# Substitutions in a minibinder against a Fusobacterium protein

The target was a pyridoxamine 5'-phosphate oxidase-like domain-containing protein from Fusobacterium, possibly represented here by a single domain.

Target sequence: MDLLKEFHKIMEEQSDIALATSVNDIPNVRIVSFYFCSDENILYFGTFKDEVKTKEFEKNNKVSFTTIPKESEEFARTNCGIVKKSNLPMSDFKQVICEKVPGYKEIIDNFEEKLVLYEISFKEVAITINYDEYKIVL

Starting minibinder, 75 residues: MKKKIDKESDEEAREEKKELIKAALAAIAKSGNSSSIREYLKDYLEELEKADINNISLEDLKKVIGVILKLLKNE

Here is the predicted structure of the unmutated complex.
């Protein structure tokens, strides 16, 4: 079994993560749609520009996530994510996210200047395949 | 007979689209997003209902609203 290939397959096939943050020991979690670049091992997601929201990531850039499977029991999770504002152009994100999350085209087309991109890097990930968990160092 | 069934299905789909937009507008109003973002989303959905409701399929509307709901800030 090629674990890196299985990890990349999960990240290509699944479209949503539950993204956990914490500020002053108060946790928060939400679902975001994402694009994963397998060449870089970087996860990209968009959010509305919101001065309060950007302060959350500025106060604590350490995040955790799990993918949310739709039709399988396979998923990937990490507790060592680092989130930062992305320099990826919105046009590049549009090219890759619209096939994965079709409704996103309409949102980018109508709200581009109200959106900002973030990226998550992580040094390791745990994947669950056939009810077994495997750790991968990236 | 098939044409009558399609017309009734189209009317049911249109009503479902209106209910979905109403639910989305309620979620936007309750969200923790800035007033600027809430107003933009509200104007977009109201214009879509007024001008374009027949030009978007129910499935496509669900996809768009799904993205909107994930982008909303819940407080």
């Amino acid at each position: 079994m090629d674990l890196l290939k299985e990890f990349h397959k999960i990240m290509e096939e699944q479209s949503d993560i539950a993204l956990a943050t914490s500020v002053n020991d108060i946790p928060n979690v939400r679902i975001v749609s994402f694009y994963f670049c397998s060449d870089e091992n970087i996860l990209y997601f968009g959010t509305f520009k919101d001065e309060v929201k950007t302060k959350e990531f500025e106060k604590n850039n350490k995040v955790s996530f799990t993918t949310i499977p739709k039709e399988s029991e396979e998923f990937a999770r990490t507790n060592c994510g680092i989130v930062k504002k992305s320099n990826l152009p919105m046009s590049d994100f549009k090219q890759v996210i619209c096939e994965k999350v079709p409704g996103y085209k309409e949102i980018i087309d109508n709200f581009e200047e109200k959106l900002v991109l973030y990226e998550i890097s992580f040094k390791e990930v745990a994947i669950t395949i056939n009810y077994d968990e495997y750790k991968i160092v990236l | 007979m098939k044409k009558k069934i399609d017309k009734e299905s189209d009317e049911e789909a249109r009503e479902e689209k209106k209910e979905l937009i109403k639910a989305a507008l309620a979620a936007i109003a309750k969200s923790g997003n800035s007033s600027s973002i809430r107003e933009y989303l509200k104007d977009y959905l109201e214009e879509l209902e007024k001008a374009d409701i027949n030009n978007i399929s129910l499935e496509d509307l669900k996809k768009v609203i799904g993205v909107i709901l994930k982008l909303l800030k819940n407080e």

The site combined a helical face, including Ile107 and Phe111, with strands bearing Ile31 and Phe48. Charged residues such as Asp16, Glu106 and Lys114 accompanied these hydrophobic groups. The binder met the site with its second and third helices.

Every structure and every effect on binding came from a prediction model's assessment of the interface, and none was measured. Each variant was built from and compared with the incumbent, the best design up to that point.

## Tyr40Leu and Leu71Phe

This pair was computed to be neutral and was not kept. Binder Leu40 still touched target Lys114 but no longer reached Phe111. Binder Phe71 retained target Phe48 while trading Thr47 and Leu115 for Tyr104 and Ile107. With contacts also shifting elsewhere, gains and losses may have balanced.

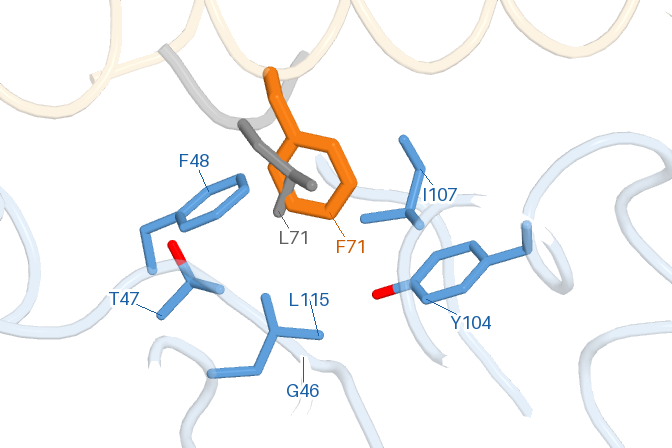
Leu71Phe near target Phe48, Tyr104 and Ile107, with the old side chain gray, the new one orange and target residues blue. Only one of the repeated predictions is pictured each time, with dashes for its possible hydrogen bonds; a bond that most other predictions lack is treated as absent in the text.

## Tyr40Phe, Val67Tyr and Ile68Leu

Together these were computed to be strongly unfavorable, and were discarded. The model could not place the variant reliably. Binder Val67 had sat against target Gly103, Tyr104 and Ile107, where a tyrosine might not fit, but no substitution was isolated.

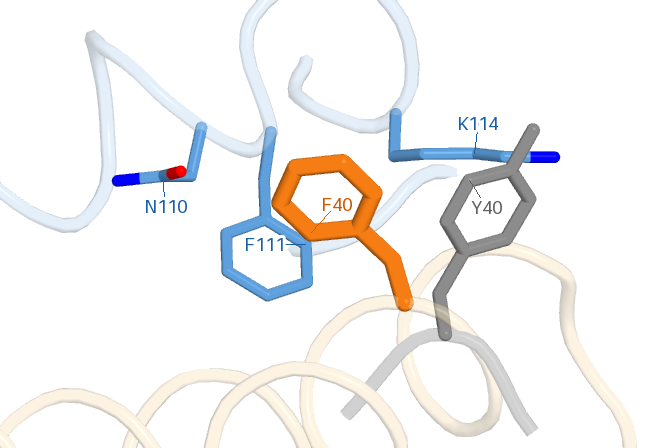
Tyr40Phe laid onto the incumbent's pose, near target Asn110, Phe111 and Lys114.

## Leu41Met and Ile68Ala

The computed effect was strongly unfavorable, so the incumbent stayed. Binder Met41 preserved the leucine's contacts with target Phe48 and Phe111, whereas Ala68 only grazed Ile107. Lost hydrophobic packing was a plausible cause, although the methionine could have contributed. New contacts at the binder's C-terminus did not compensate.

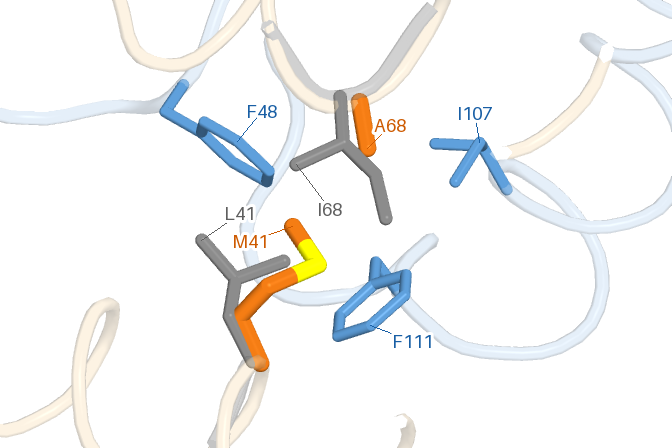
Leu41Met and Ile68Ala with target Phe48, Ile107 and Phe111.

## Val64Ile and Ile68Met

These third-helix substitutions were computed to be neutral and were set aside. Binder position 64 still lay against target Glu106, and position 68 against Ile107. Methionine, unlike alanine, apparently had enough length to maintain that contact.

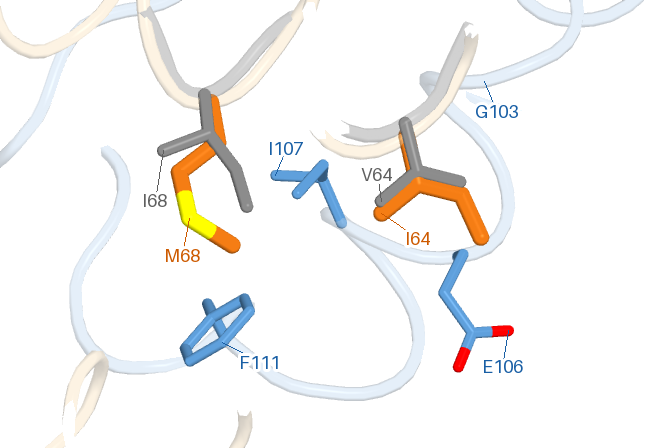
Val64Ile and Ile68Met beside target Glu106, Ile107 and Phe111.

## Lys70Glu and Leu71Tyr

This variant was dropped after a strongly unfavorable computed result. Its binding pose was uncertain. Binder Lys70 had formed a salt bridge with target Asp16, which glutamate would be expected to repel. Tyr71 also brought a hydroxyl to a position that had packed against target Thr47, Phe48 and Leu115. Either could have been responsible.

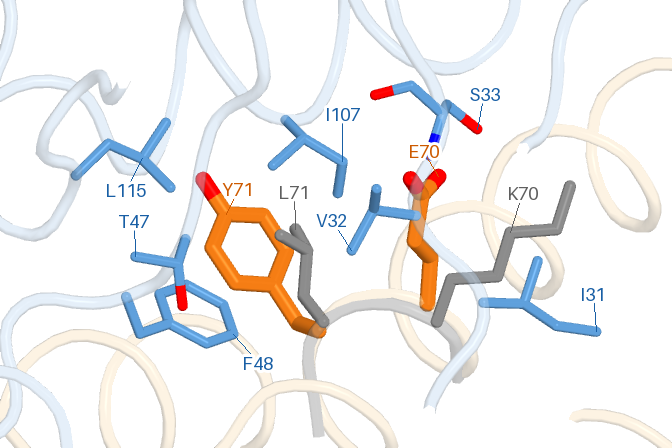
Lys70Glu and Leu71Tyr laid onto the incumbent's pose, near target Ile31, Ser33 and Phe48.

## Ala51Val and Lys63Asn

The pair was computed to be favorable and became the incumbent. Binder position 51 had no persistent target contact before or after, and Asn63 rested on target Pro102 as the lysine had. The contacts did not explain the gain.

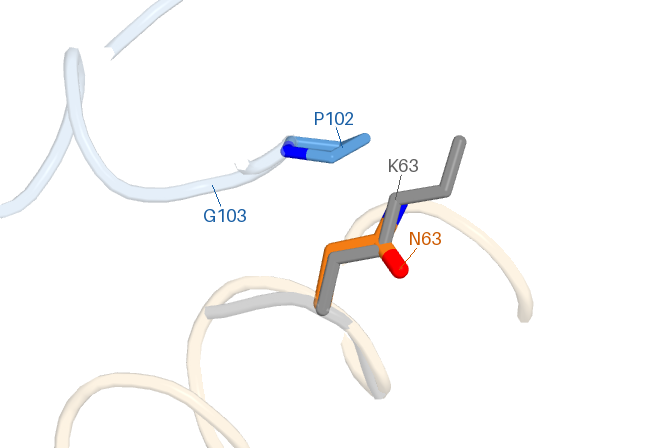
Lys63Asn beside target Pro102 and Gly103.

## Ile37Lys

This single substitution was computed to be favorable and was carried forward. Binder Lys37 preserved the packing on target Phe48 and added a salt bridge to Glu51. Lysine probably suited this spot because its hydrocarbon stem could cover the ring while its amine reached the acid.

Other contacts shifted too. Binder Asn74 gained packing on target Arg30 and a hydrogen bond to the Ile31 backbone. Binder Lys70 exchanged packing on Ile31 for a hydrogen bond to target Ser33, and binder Leu71 lost target Thr47 and Leu115.

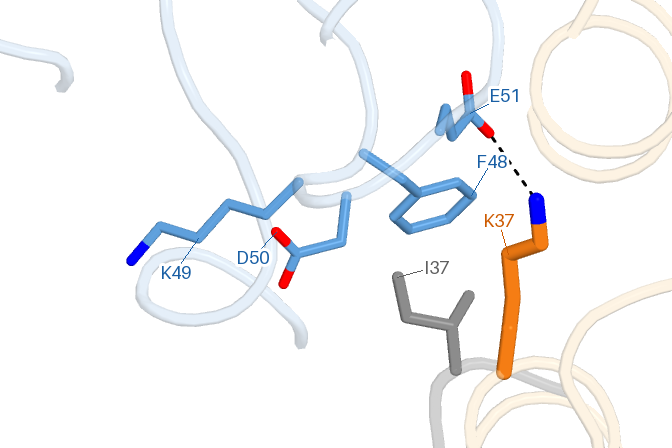
Ile37Lys with target Phe48, Asp50 and Glu51.

## Leu41Tyr, Val64Ile and Leu71Ala

The combination was computed to be strongly unfavorable and went no further. No dependable pose emerged. Both binder leucines had packed on target Phe48, so enlarging one and truncating the other may have spoiled the fit. Val64Ile, tolerated earlier, was a less likely cause.

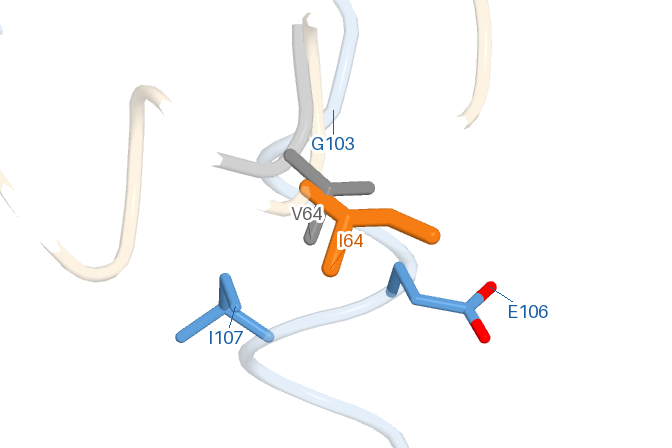
Val64Ile laid onto the incumbent's pose, near target Gly103, Glu106 and Ile107.

## Val64Ile, Ile68Met and Glu75Gln

A favorable computed effect made this variant the incumbent. Binder Ile64 stayed on target Glu106, while Met68 now touched Phe111 as well as Ile107. Binder Gln75 kept the glutamate's packing on target Val52 and its backbone-to-backbone hydrogen bond with Lys53.

Wider hydrophobic coverage may have helped, as might removing a negative charge near target Glu51. The first two substitutions had been neutral in an earlier background, but the binder had since changed, so Glu75Gln could not take sole credit.

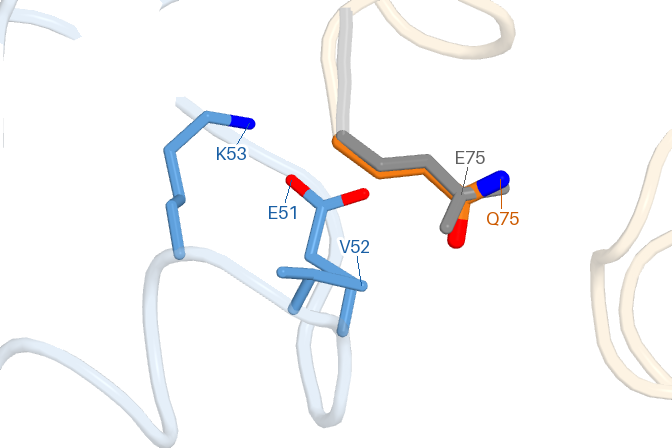
Glu75Gln beside target Glu51, Val52 and Lys53.

## Ser34Thr

Ser34Thr was computed to be neutral and was not retained. Neither side chain made a lasting target contact from this binder loop, consistent with an added methyl group mattering little.

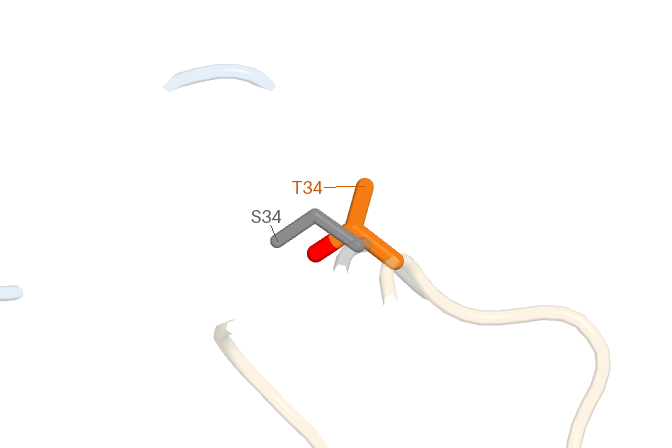
Ser34Thr, with no target residue close enough to be drawn.

## Lys18Arg, Lys37Thr and Asn74Gly

These three were computed to be unfavorable, leaving the incumbent in place. Binder position 18 remained off the interface. Binder Thr37 touched target Phe48 but lacked the salt bridge to Glu51. Binder Gly74 kept a backbone hydrogen bond to target Lys53 but lost Arg30 and Ile31. Either loss could have mattered, and new hydrogen bonds elsewhere did not make up for them.

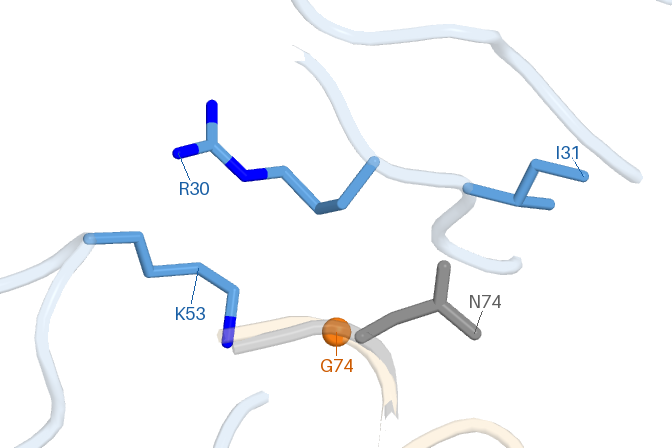
Asn74Gly near target Arg30, Ile31 and Lys53.

## Tyr44Ile

On its own, Tyr44Ile was computed to be strongly unfavorable, and the tyrosine stayed. Binder Ile44 still touched target Asn110 and Phe111, but binder Leu41 lost its contact with target Phe48. The broad aromatic ring may have seated the second helix in a way that a smaller, β-branched side chain could not.

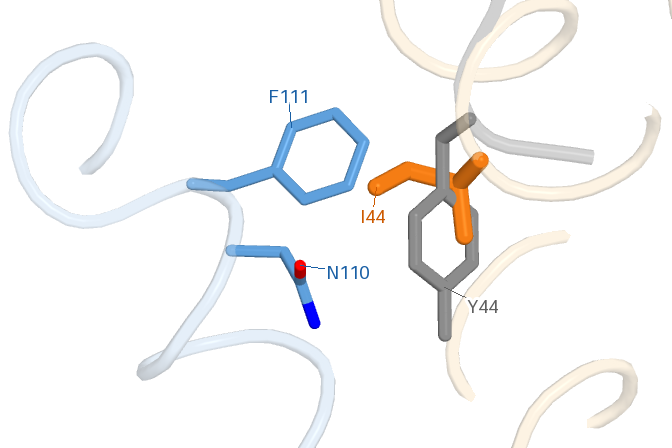
Tyr44Ile against target Asn110 and Phe111.

## Tyr40Val, Asn63Trp and Leu71Tyr

The outcome was computed to be strongly unfavorable, and none was kept. The model found no trustworthy placement. Valine shortened a binder side chain that had covered target Phe111 and Lys114, and tryptophan added bulk where asparagine had met target Pro102. Leu71Tyr had now accompanied an uncertain pose twice, though never alone.

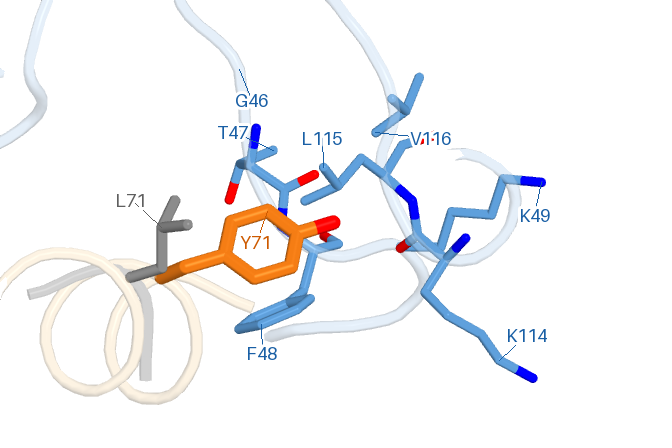
Leu71Tyr laid onto the incumbent's pose, near target Thr47, Phe48 and Leu115.

## Gly32Asn, Arg38Lys and Asn74Gly

The incumbent remained after this set was computed to be neutral. Binder positions 32 and 38 had no regular target partners in either form. Binder Gly74 again gave up target Arg30 and Ile31 while keeping its backbone bond to Lys53. The asparagine therefore seemed dispensable, pointing to Lys37Thr as the likelier cost when the two had been combined.

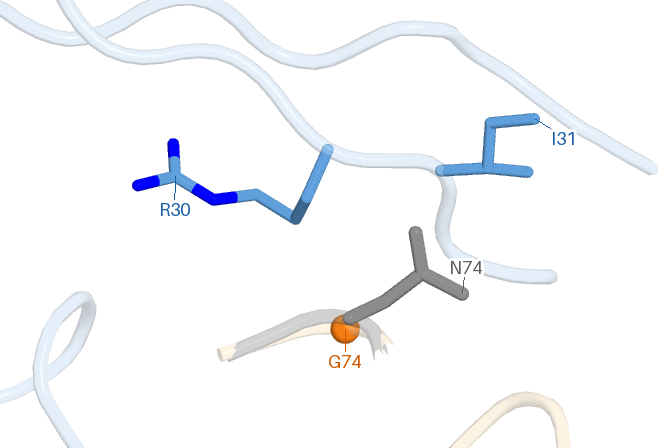
Asn74Gly beside target Arg30 and Ile31.

## Ser36Glu and Lys37Thr

This pair, computed to be strongly unfavorable, was rejected. Binder Glu36 gained a salt bridge to target Lys114. Binder Thr37 kept target Phe48 and hydrogen-bonded to Asp50, but lost the Glu51 salt bridge, and binder Tyr44 gained a hydrogen bond to target Glu106. More polar contacts thus did not mean better predicted binding. The result again suggested that Lys37 mattered, although Glu36 may have carried its own cost.

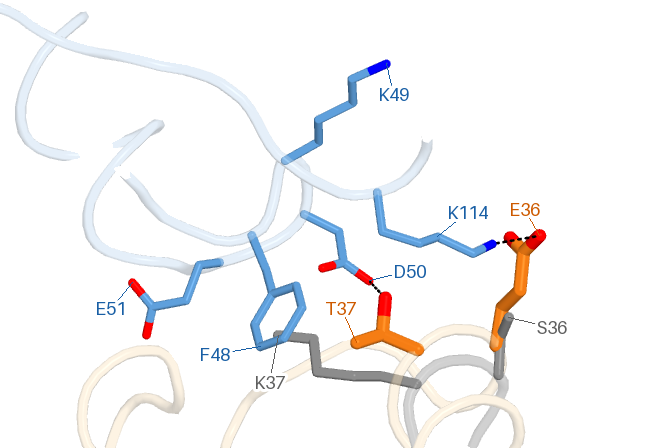
Ser36Glu and Lys37Thr with target Phe48, Asp50, Glu51 and Lys114.

## Ile56Val

Ile56Val was computed to be neutral and was not adopted. This binder loop position made no sustained target contact with either side chain.

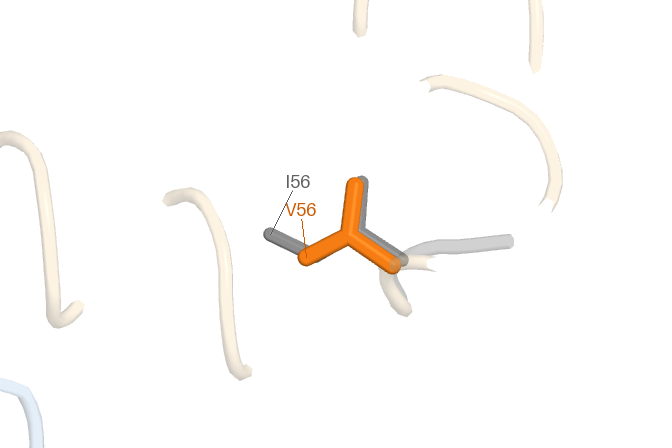
Ile56Val, with no target residue near enough to be shown.

## The final design

The best design carried Ile37Lys, Ala51Val, Lys63Asn, Val64Ile, Ile68Met and Glu75Gln. It was computed to be far more favorable than the start, with a confidently predicted interface.

Final sequence: MKKKIDKESDEEAREEKKELIKAALAAIAKSGNSSSKREYLKDYLEELEKVDINNISLEDLKNIIGVMLKLLKNQ

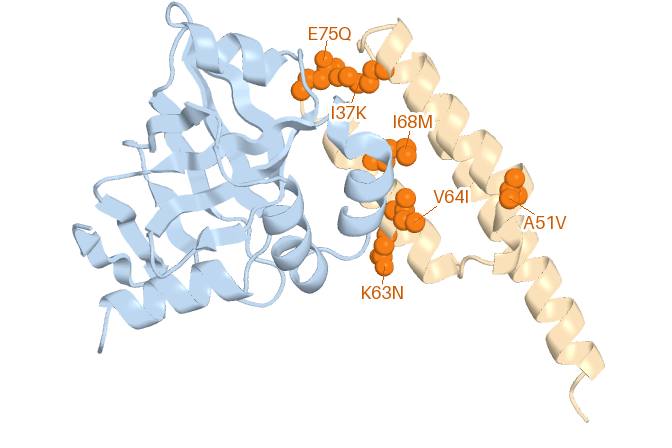
The final complex, with the target pale blue, the binder pale orange and side chains that differ from the start as orange spheres.

## What the target wants from a binder

The predictions favored hydrophobic coverage of target Phe48, Ile107 and Phe111. Binder Tyr40, Leu41 and Tyr44 supplied it from the second helix, and Val67, Met68 and Leu71 from the third. The clearest single-substitution evidence supported tyrosine over isoleucine at binder position 44, and lysine at 37, where it could reach both target Phe48 and Glu51.

Around that core, the favored design paired binder Lys70 with target Asp16, set Asn63 and Ile64 against target Pro102 and Glu106, and held target Lys53 through backbone hydrogen bonds from its tail. Binder positions 34 and 56 tolerated conservative changes.

The predictions argued against threonine at binder position 37, glutamate at 70, alanine at 68 or 71, and tyrosine at 41, 67 or 71. Each appeared only alongside other substitutions, so these warnings remained inferences.